The starting design was a nanobody that sat against a largely helical face of a bacterial pyridoxal phosphate homeostasis protein, reaching it with all three CDR loops and part of its framework.

Target sequence: MTSVADNLAVIRQRIREAALRAGRDPASVHLLAVSKTVPMERILDACRAGVNVFGENKVQEAVGKLESPGAADCRWHFIGHLQKNKVKYVVGRFDLIHSVDSIELAEKLNAESEKQGMVTNALIQVNVSGEASKYGVDPDHLGDLLRRSGALSGIAVKGLMTIPPYTPDAEEARKHFVSLRTLRDRMCEKAIPGVTLTELSMGMSHDFEIAIEEGATWVRVGTALFGERAG

Starting nanobody: QVQLQESGGGLVQPGGSLRLSCAASGRTSSIAVMSWFRQAPGKEREFVATALWGFSITFYADSVQGRFTVSRDNAKNTVYLQMNSLKPEDTAVYYCAIQLAGRAAGKFDYWGQGTQVTVSS

Predicted structure:
Amino acid sequence: MTSVADNLAVIRQRIREAALRAGRDPASVHLLAVSKTVPMERILDACRAGVNVFGENKVQEAVGKLESPGAADCRWHFIGHLQKNKVKYVVGRFDLIHSVDSIELAEKLNAESEKQGMVTNALIQVNVSGEASKYGVDPDHLGDLLRRSGALSGIAVKGLMTIPPYTPDAEEARKHFVSLRTLRDRMCEKAIPGVTLTELSMGMSHDFEIAIEEGATWVRVGTALFGERAG
Amino acid sequence: QVQLQESGGGLVQPGGSLRLSCAASGRTSSIAVMSWFRQAPGKEREFVATALWGFSITFYADSVQGRFTVSRDNAKNTVYLQMNSLKPEDTAVYYCAIQLAGRAAGKFDYWGQGTQVTVSS
């Protein structure tokens, strides 16, 4: 039995319990295994153990993994910052891109998607903390970005994502998750054409139970699944 | 159990101002979001403004942006709605509502009884 399989069982139980505390169906919460810096052999072991979706942060690393034998048995999301000049390496390779935070990036994704004859699923990354040095669209500009992205035929916006500041006390992250959920709800009430905001990607290894309690549909777990150093 | 009590409604001329208050009492330690809604005669209840607990982030309906200001006093568990430049279209019953932490998205757990605002033409 690999340590990943044991860790997965623990994480699934924690997901189930958090969802039930919030009065939610546990099946409405999906685990995304954060695979940055994880060797492909360990990714495939996790896939065989029942982990279905992997999240990559950097295009160069991700392309190498996606070209490896066995990659097609796994599903892939892109969760890191995506530079506009790297869009062509990403379109058609990932089921969901979590990190769209500007109209310029959305337009680049749209153009490449149309060129390849497909639609790219995306989440809009929102900066809920207000830290100027962090990625993500300012909440005050979210509505405009959604409206303009919804007009792009090569992109399907499915929800929102955030990466809040790390805090040692996981409960301190709750306010950021409430903020993202509230933003999603307010934008849904505007009935923006071309946009269906069902997904909330929020919560990581140290705070995903809190995020689930506040409505997360994707939780991004790395260290709790793969371990910090022993891989 | 949380009880919500709105106050500050009344009759005002167009262009005037009112300040609404919503005080929460009871088991208030888990309040995460406090919001204002309104319902005009014959219309559906609509969102007006929100204040998030622990953040400076506020949200406003397009129809009130720039005229209304929401604020909160967490020590008193009270949300305020300052309404300036009032119009006859603002005539409605105004409701305060809260979401508790740890509840799934979109659901307001407690609602006040409402306070009437009438902007006479």

Residues are numbered sequentially along each chain, not by an antibody scheme. Every structure and outcome here came from a computer prediction, and none was measured at the bench.

CDR1 and CDR2 lay along the target's helical stretch from Lys175 to Arg186. From the framework, Phe47 rested on the target's Arg186 and Asp62 formed a salt bridge with its Lys190, while CDR3 reached its Arg181, Glu214 and Arg24. Each mutant was made from, and compared with, the working design, meaning the best so far.

The first mutant had methionine in place of Phe55, a CDR2 residue lying against the target's Lys175 and His176. Predicted affinity increased, and it became the working design. Methionine kept both partners, and the binder's Ala104 gained contact with the target's Glu214. A flexible nonpolar chain may have fitted there more easily than a rigid ring.

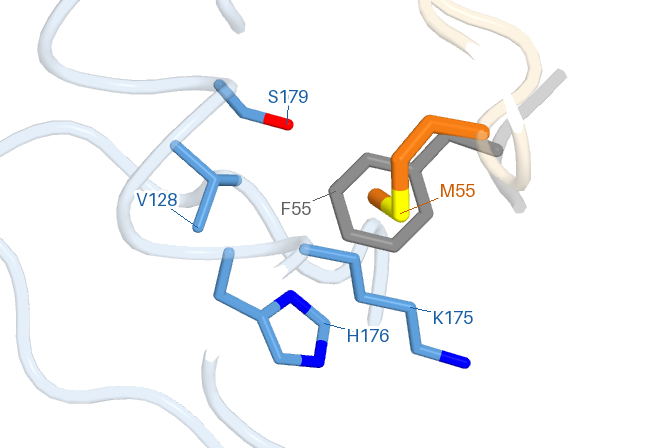
Methionine in place of Phe55 near the target's Lys175 and His176, with the old side chain gray, the new one orange and target residues blue. The close-ups each come from a single predicted structure, whose polar contacts are dashed; the discussion ignores those that don't recur across predictions.

Next came glutamate in place of Gly102, whose backbone in CDR3 hydrogen-bonded to the target's Glu214. Predicted binding was far weaker, and no reliable pose emerged. The new side chain may have crowded the loop or been repelled by the target's acidic Glu213 and Glu214.

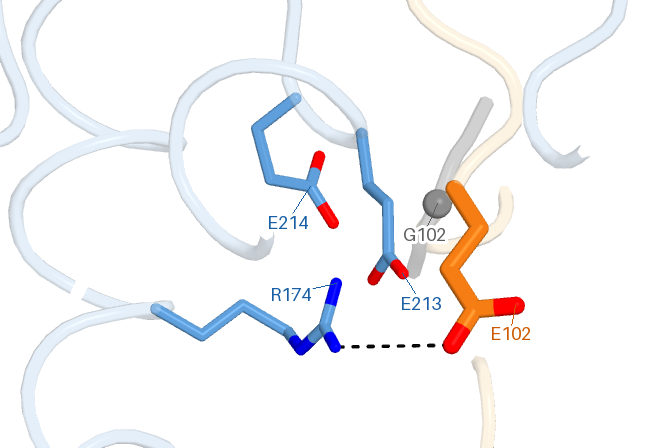
Glutamate in place of Gly102, with the target's Arg174, Glu213 and Glu214.

Tyrosine was tried in place of Thr50, in CDR2, which grazed the target's Thr182 and Arg186. This was expected to hurt badly. The nanobody could not be placed with confidence, perhaps because the gap over the helix was too narrow for a ring.

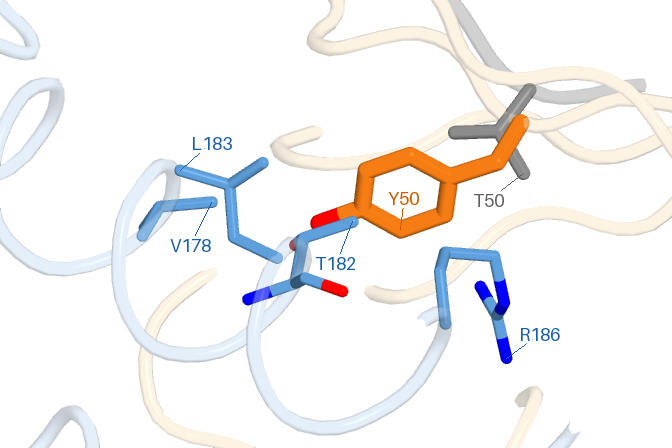
Tyrosine in place of Thr50, laid onto the earlier pose, with the target's Thr182, Leu183 and Arg186.

Valine in place of Met55 shortened the side chain resting on the target's Lys175 and His176. Predicted affinity hardly moved, and methionine stayed. Valine held only Lys175, and the binder's Ala104 lost the target's Glu214, suggesting that neither lost contact was essential.

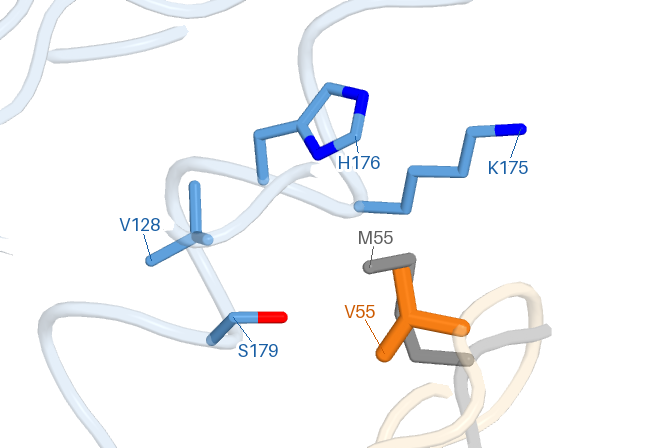
Valine in place of Met55, with the target's Lys175 and His176.

Elsewhere in CDR2, leucine went in place of Phe59, which covered the target's Thr182, Leu183 and Arg186. The mutation was predicted to boost binding and was carried forward. Leucine retained Leu183 and Arg186, though the binder's Ala104 slipped off the target's Glu214. With no contact gained, a more comfortable hydrophobic fit was a possible explanation.

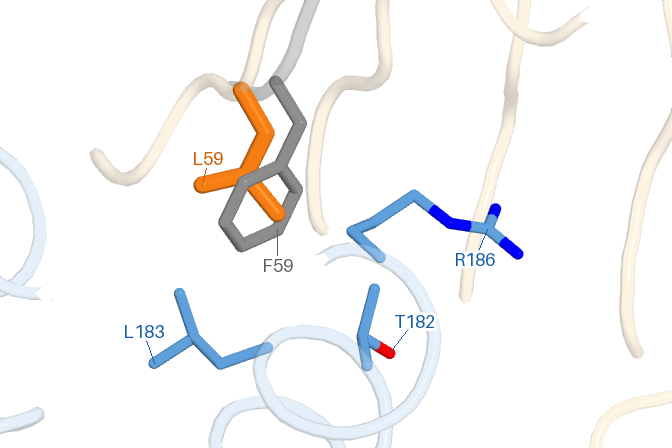
Leucine in place of Phe59, with the target's Thr182, Leu183 and Arg186.

Another mutant carried tyrosine in place of Gly106, a CDR3 residue in faint contact with the target's Arg181 and Asp185. Predicted binding was much the same, so glycine remained. The ring only brushed the target's Ala22, apparently finding room but little to grip.

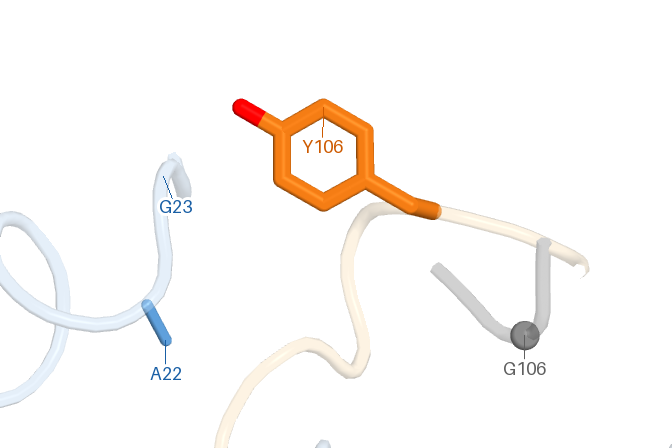
Tyrosine in place of Gly106, with the old binder laid onto the new pose, near the target's Ala22 and Gly23.

Lysine in place of Arg103 preserved the positive charge of a CDR3 residue skimming the target's Arg181, Glu213 and Glu214. It was expected neither to help nor to hurt, and was not adopted. Lysine stayed just as loosely engaged. The binder's Ala104 gained packing on the target's Glu214 and a backbone-to-backbone hydrogen bond with its Glu213, without evident benefit.

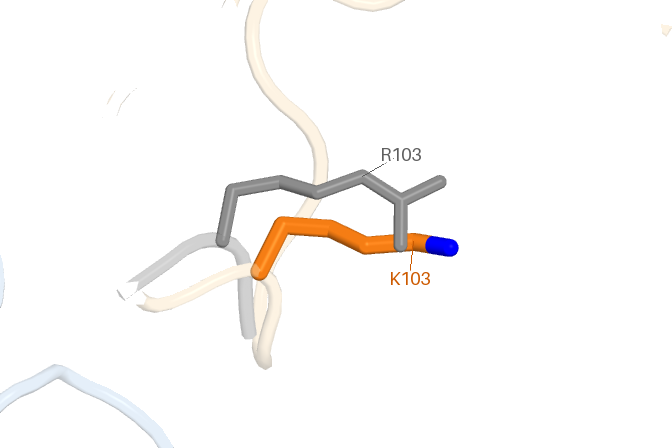
Lysine in place of Arg103, with no target residue near enough to draw.

Arginine was put in place of Met55, the binder's contact with the target's Lys175 and His176. Predicted affinity decreased sharply. Arginine turned instead to the target's Val128 backbone, forming a hydrogen bond, and to its Ser129, while the binder's Trp53 settled on the target's Arg174, Lys175 and Val178. A positive charge may have been unwelcome beside Lys175, and the new contacts did not compensate.

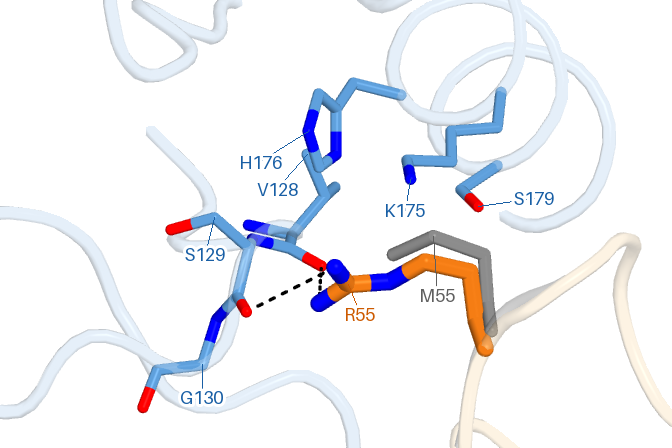
Arginine in place of Met55, with the target's Val128, Ser129, Lys175 and His176.

Alanine in place of Gln99 removed a CDR3 side chain that hydrogen-bonded to the target's Arg181. This was predicted to diminish binding greatly, and no dependable pose was found. The amide probably served as an anchor that a methyl group could not replace.

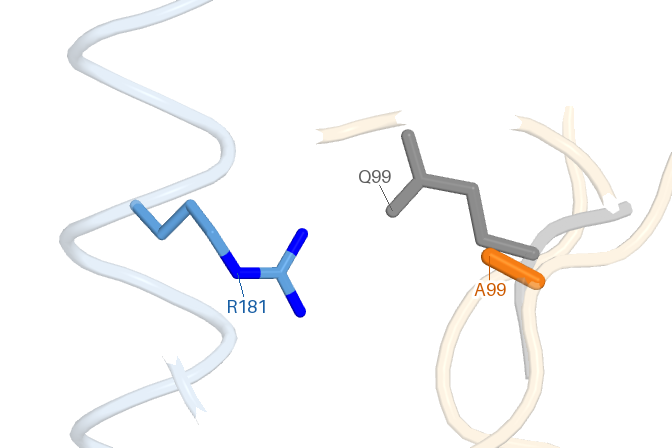
Alanine in place of Gln99, with the target's Arg181.

Asparagine was then tried in place of Arg103, still only lightly touching the target's Arg181, Glu213 and Glu214. Predicted binding was stronger, and the working design took up the mutation. Asn103 hydrogen-bonded through its backbone to the target's Arg181. Since lysine had made no difference, shedding length or positive charge may have let the loop approach that arginine.

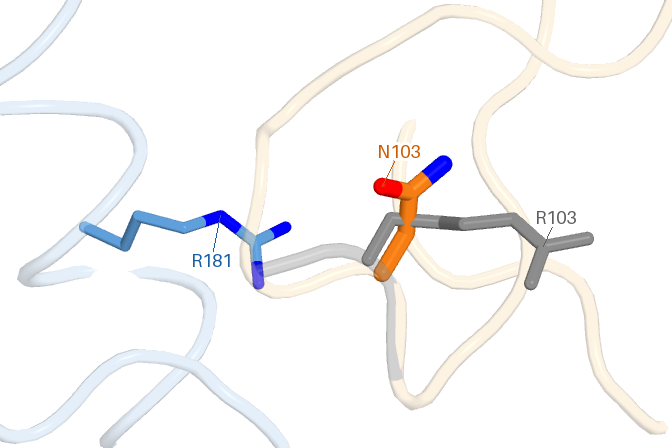
Asparagine in place of Arg103, with the target's Arg181.

Glutamate in place of Met55 brought a negative charge to the residue facing the target's Lys175 and His176. The mutation was expected to hurt. Glutamate packed on Lys175 without a salt bridge and lost His176, while the binder's Trp53 met the target's Arg174. Valine had lost His176 harmlessly, so the likelier cost was putting a charge into a site suited to nonpolar packing.

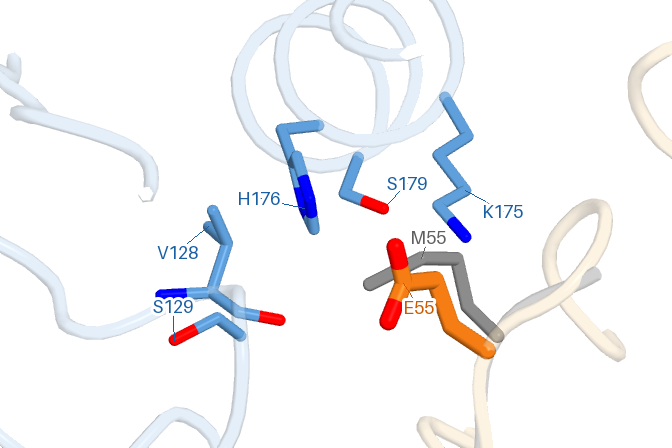
Glutamate in place of Met55, with the target's Lys175 and His176.

In CDR3, aspartate went in place of Phe108, which just reached the target's Arg186. Predicted affinity was essentially unchanged, and phenylalanine stayed. Aspartate remained marginal too. The binder's Ser35 and Thr50 gained hydrogen bonds to the target's Arg186, and its Tyr60 backbone gained one to the target's Lys190, but these may merely have replaced bonds to water.

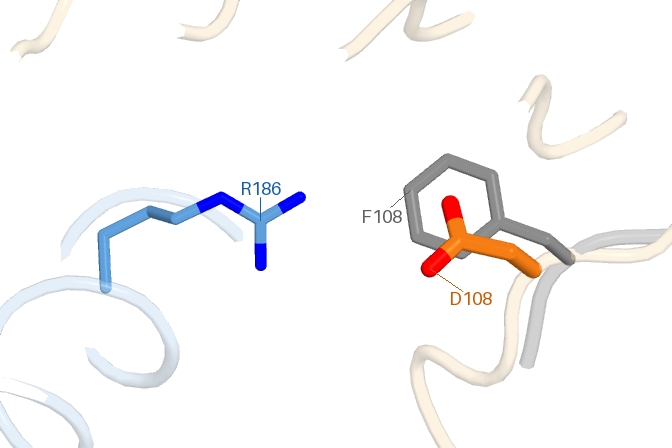
Aspartate in place of Phe108, with the target's Arg186.

Alanine in place of Val33 trimmed a CDR1 residue that lightly met the target's Val178, Arg181 and Thr182. Predicted binding weakened drastically, and the pose became uncertain. Such slight contacts did not explain the loss, though valine may have filled space or braced the neighbouring loops.

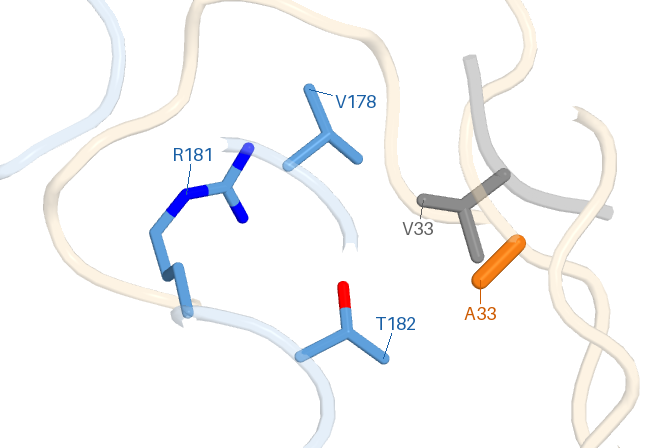
Alanine in place of Val33, with the target's Val178, Arg181 and Thr182.

Isoleucine was introduced in place of Trp53, a CDR2 residue grazing the target's Lys175. It was expected to help, and it joined the working design. Isoleucine touched Lys175 just as faintly, so the contacts offered no explanation. A smaller side chain may have let the loop settle more readily.

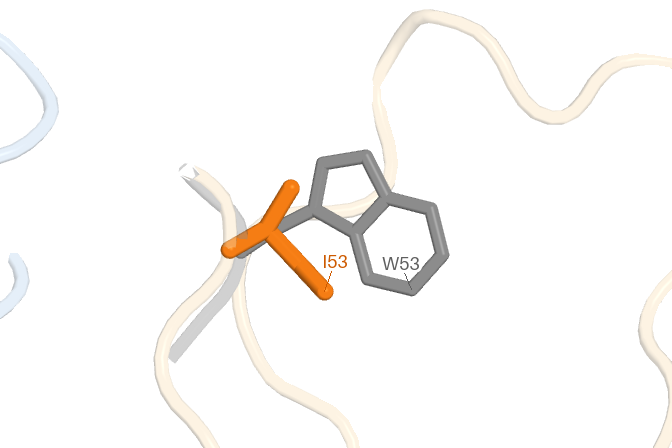
Isoleucine in place of Trp53, with no target residue close enough to show.

Phenylalanine in place of Leu52 enlarged the CDR2 side chain seated on the target's Ser179 and Thr182. Predicted affinity decreased. The ring kept both and added the target's Val178, but the binder's Ile57 ceded the target's Val128 to Met55. The extra bulk seemed to have nudged the loop out of its preferred position.

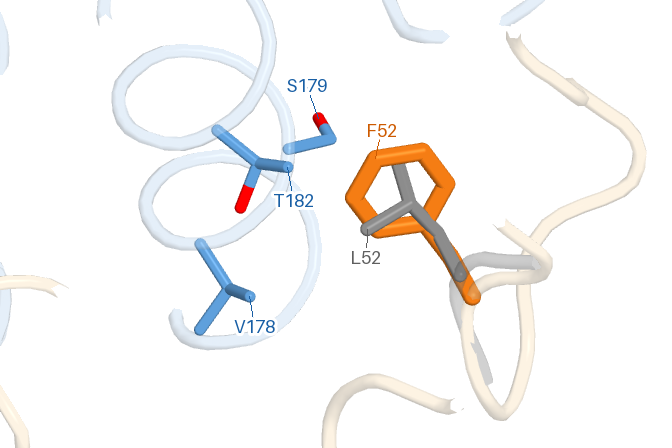
Phenylalanine in place of Leu52, with the target's Val178, Ser179 and Thr182.

Serine went in place of Gly54, which lay in CDR2 at the edge of the target's Lys175. This was predicted to diminish binding severely. Serine found no steady partner, and although the binder's Ile53 now packed on the target's Lys175, Met55 lost both that residue and His176. The loop probably needed a backbone shape that glycine adopts most easily.

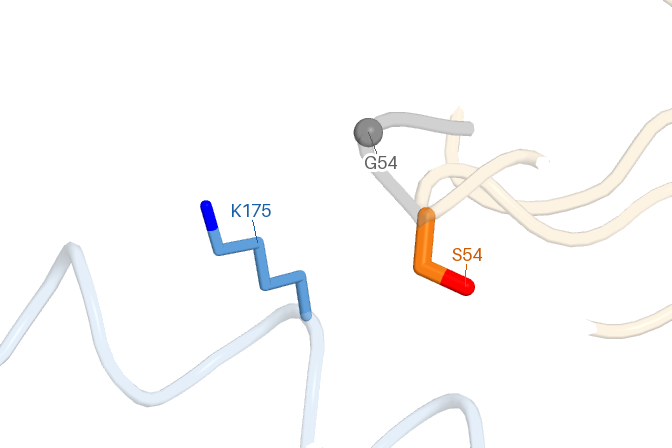
Serine in place of Gly54, with the target's Lys175.

Tyrosine in place of Phe108 added a hydroxyl to the CDR3 ring near the target's Arg186. Predicted binding was neither stronger nor weaker, and the mutation was set aside. Tyrosine also only brushed Arg186, and the binder's Leu59 lost a contact with the target's Thr182. As with aspartate, the position appeared too peripheral to matter.

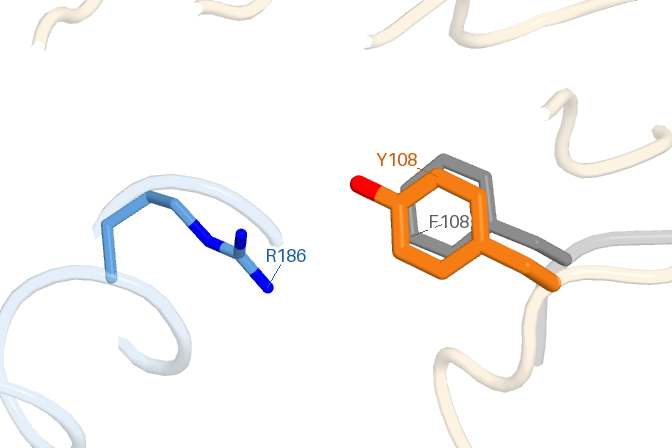
Tyrosine in place of Phe108, with the target's Arg186.

The best design overall combined isoleucine in place of Trp53, methionine in place of Phe55, leucine in place of Phe59 and asparagine in place of Arg103. Its interface was modelled with confidence, and its predicted binding was far stronger than that of the starting design.

Final nanobody: QVQLQESGGGLVQPGGSLRLSCAASGRTSSIAVMSWFRQAPGKEREFVATALIGMSITLYADSVQGRFTVSRDNAKNTVYLQMNSLKPEDTAVYYCAIQLAGNAAGKFDYWGQGTQVTVSS

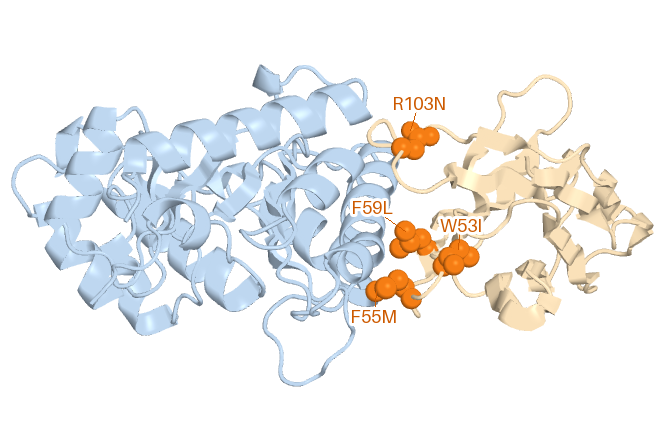
The final complex, with the target pale blue, the binder pale orange and the side chains that differ from the start as orange spheres.

Along the target's helix from Lys175 to Arg186, the predictions favored moderately sized nonpolar side chains on the binder: leucine at 52 against Ser179 and Thr182, methionine or valine at 55 against Lys175, and leucine at 59 against Leu183 and Arg186, with isoleucine at 53 alongside. The target's Arg181 called for neutral hydrogen-bonding partners, supplied by the binder's Gln99 side chain and Asn103 backbone. The binder's Ala32, Phe47, Ile57, Asp62 and Ala104 also lined the interface but were never varied.

The predictions also favored keeping the binder's Val33, Gly54 and Gly102, while positions 106 and 108 tolerated the changes tried without gain. They weighed against rings at 50 and 52, either charge at 55, and removal of the amide at 99. Throughout, side chains that seemed to fit the existing pose did more for predicted binding than contacts added through bulk or charge.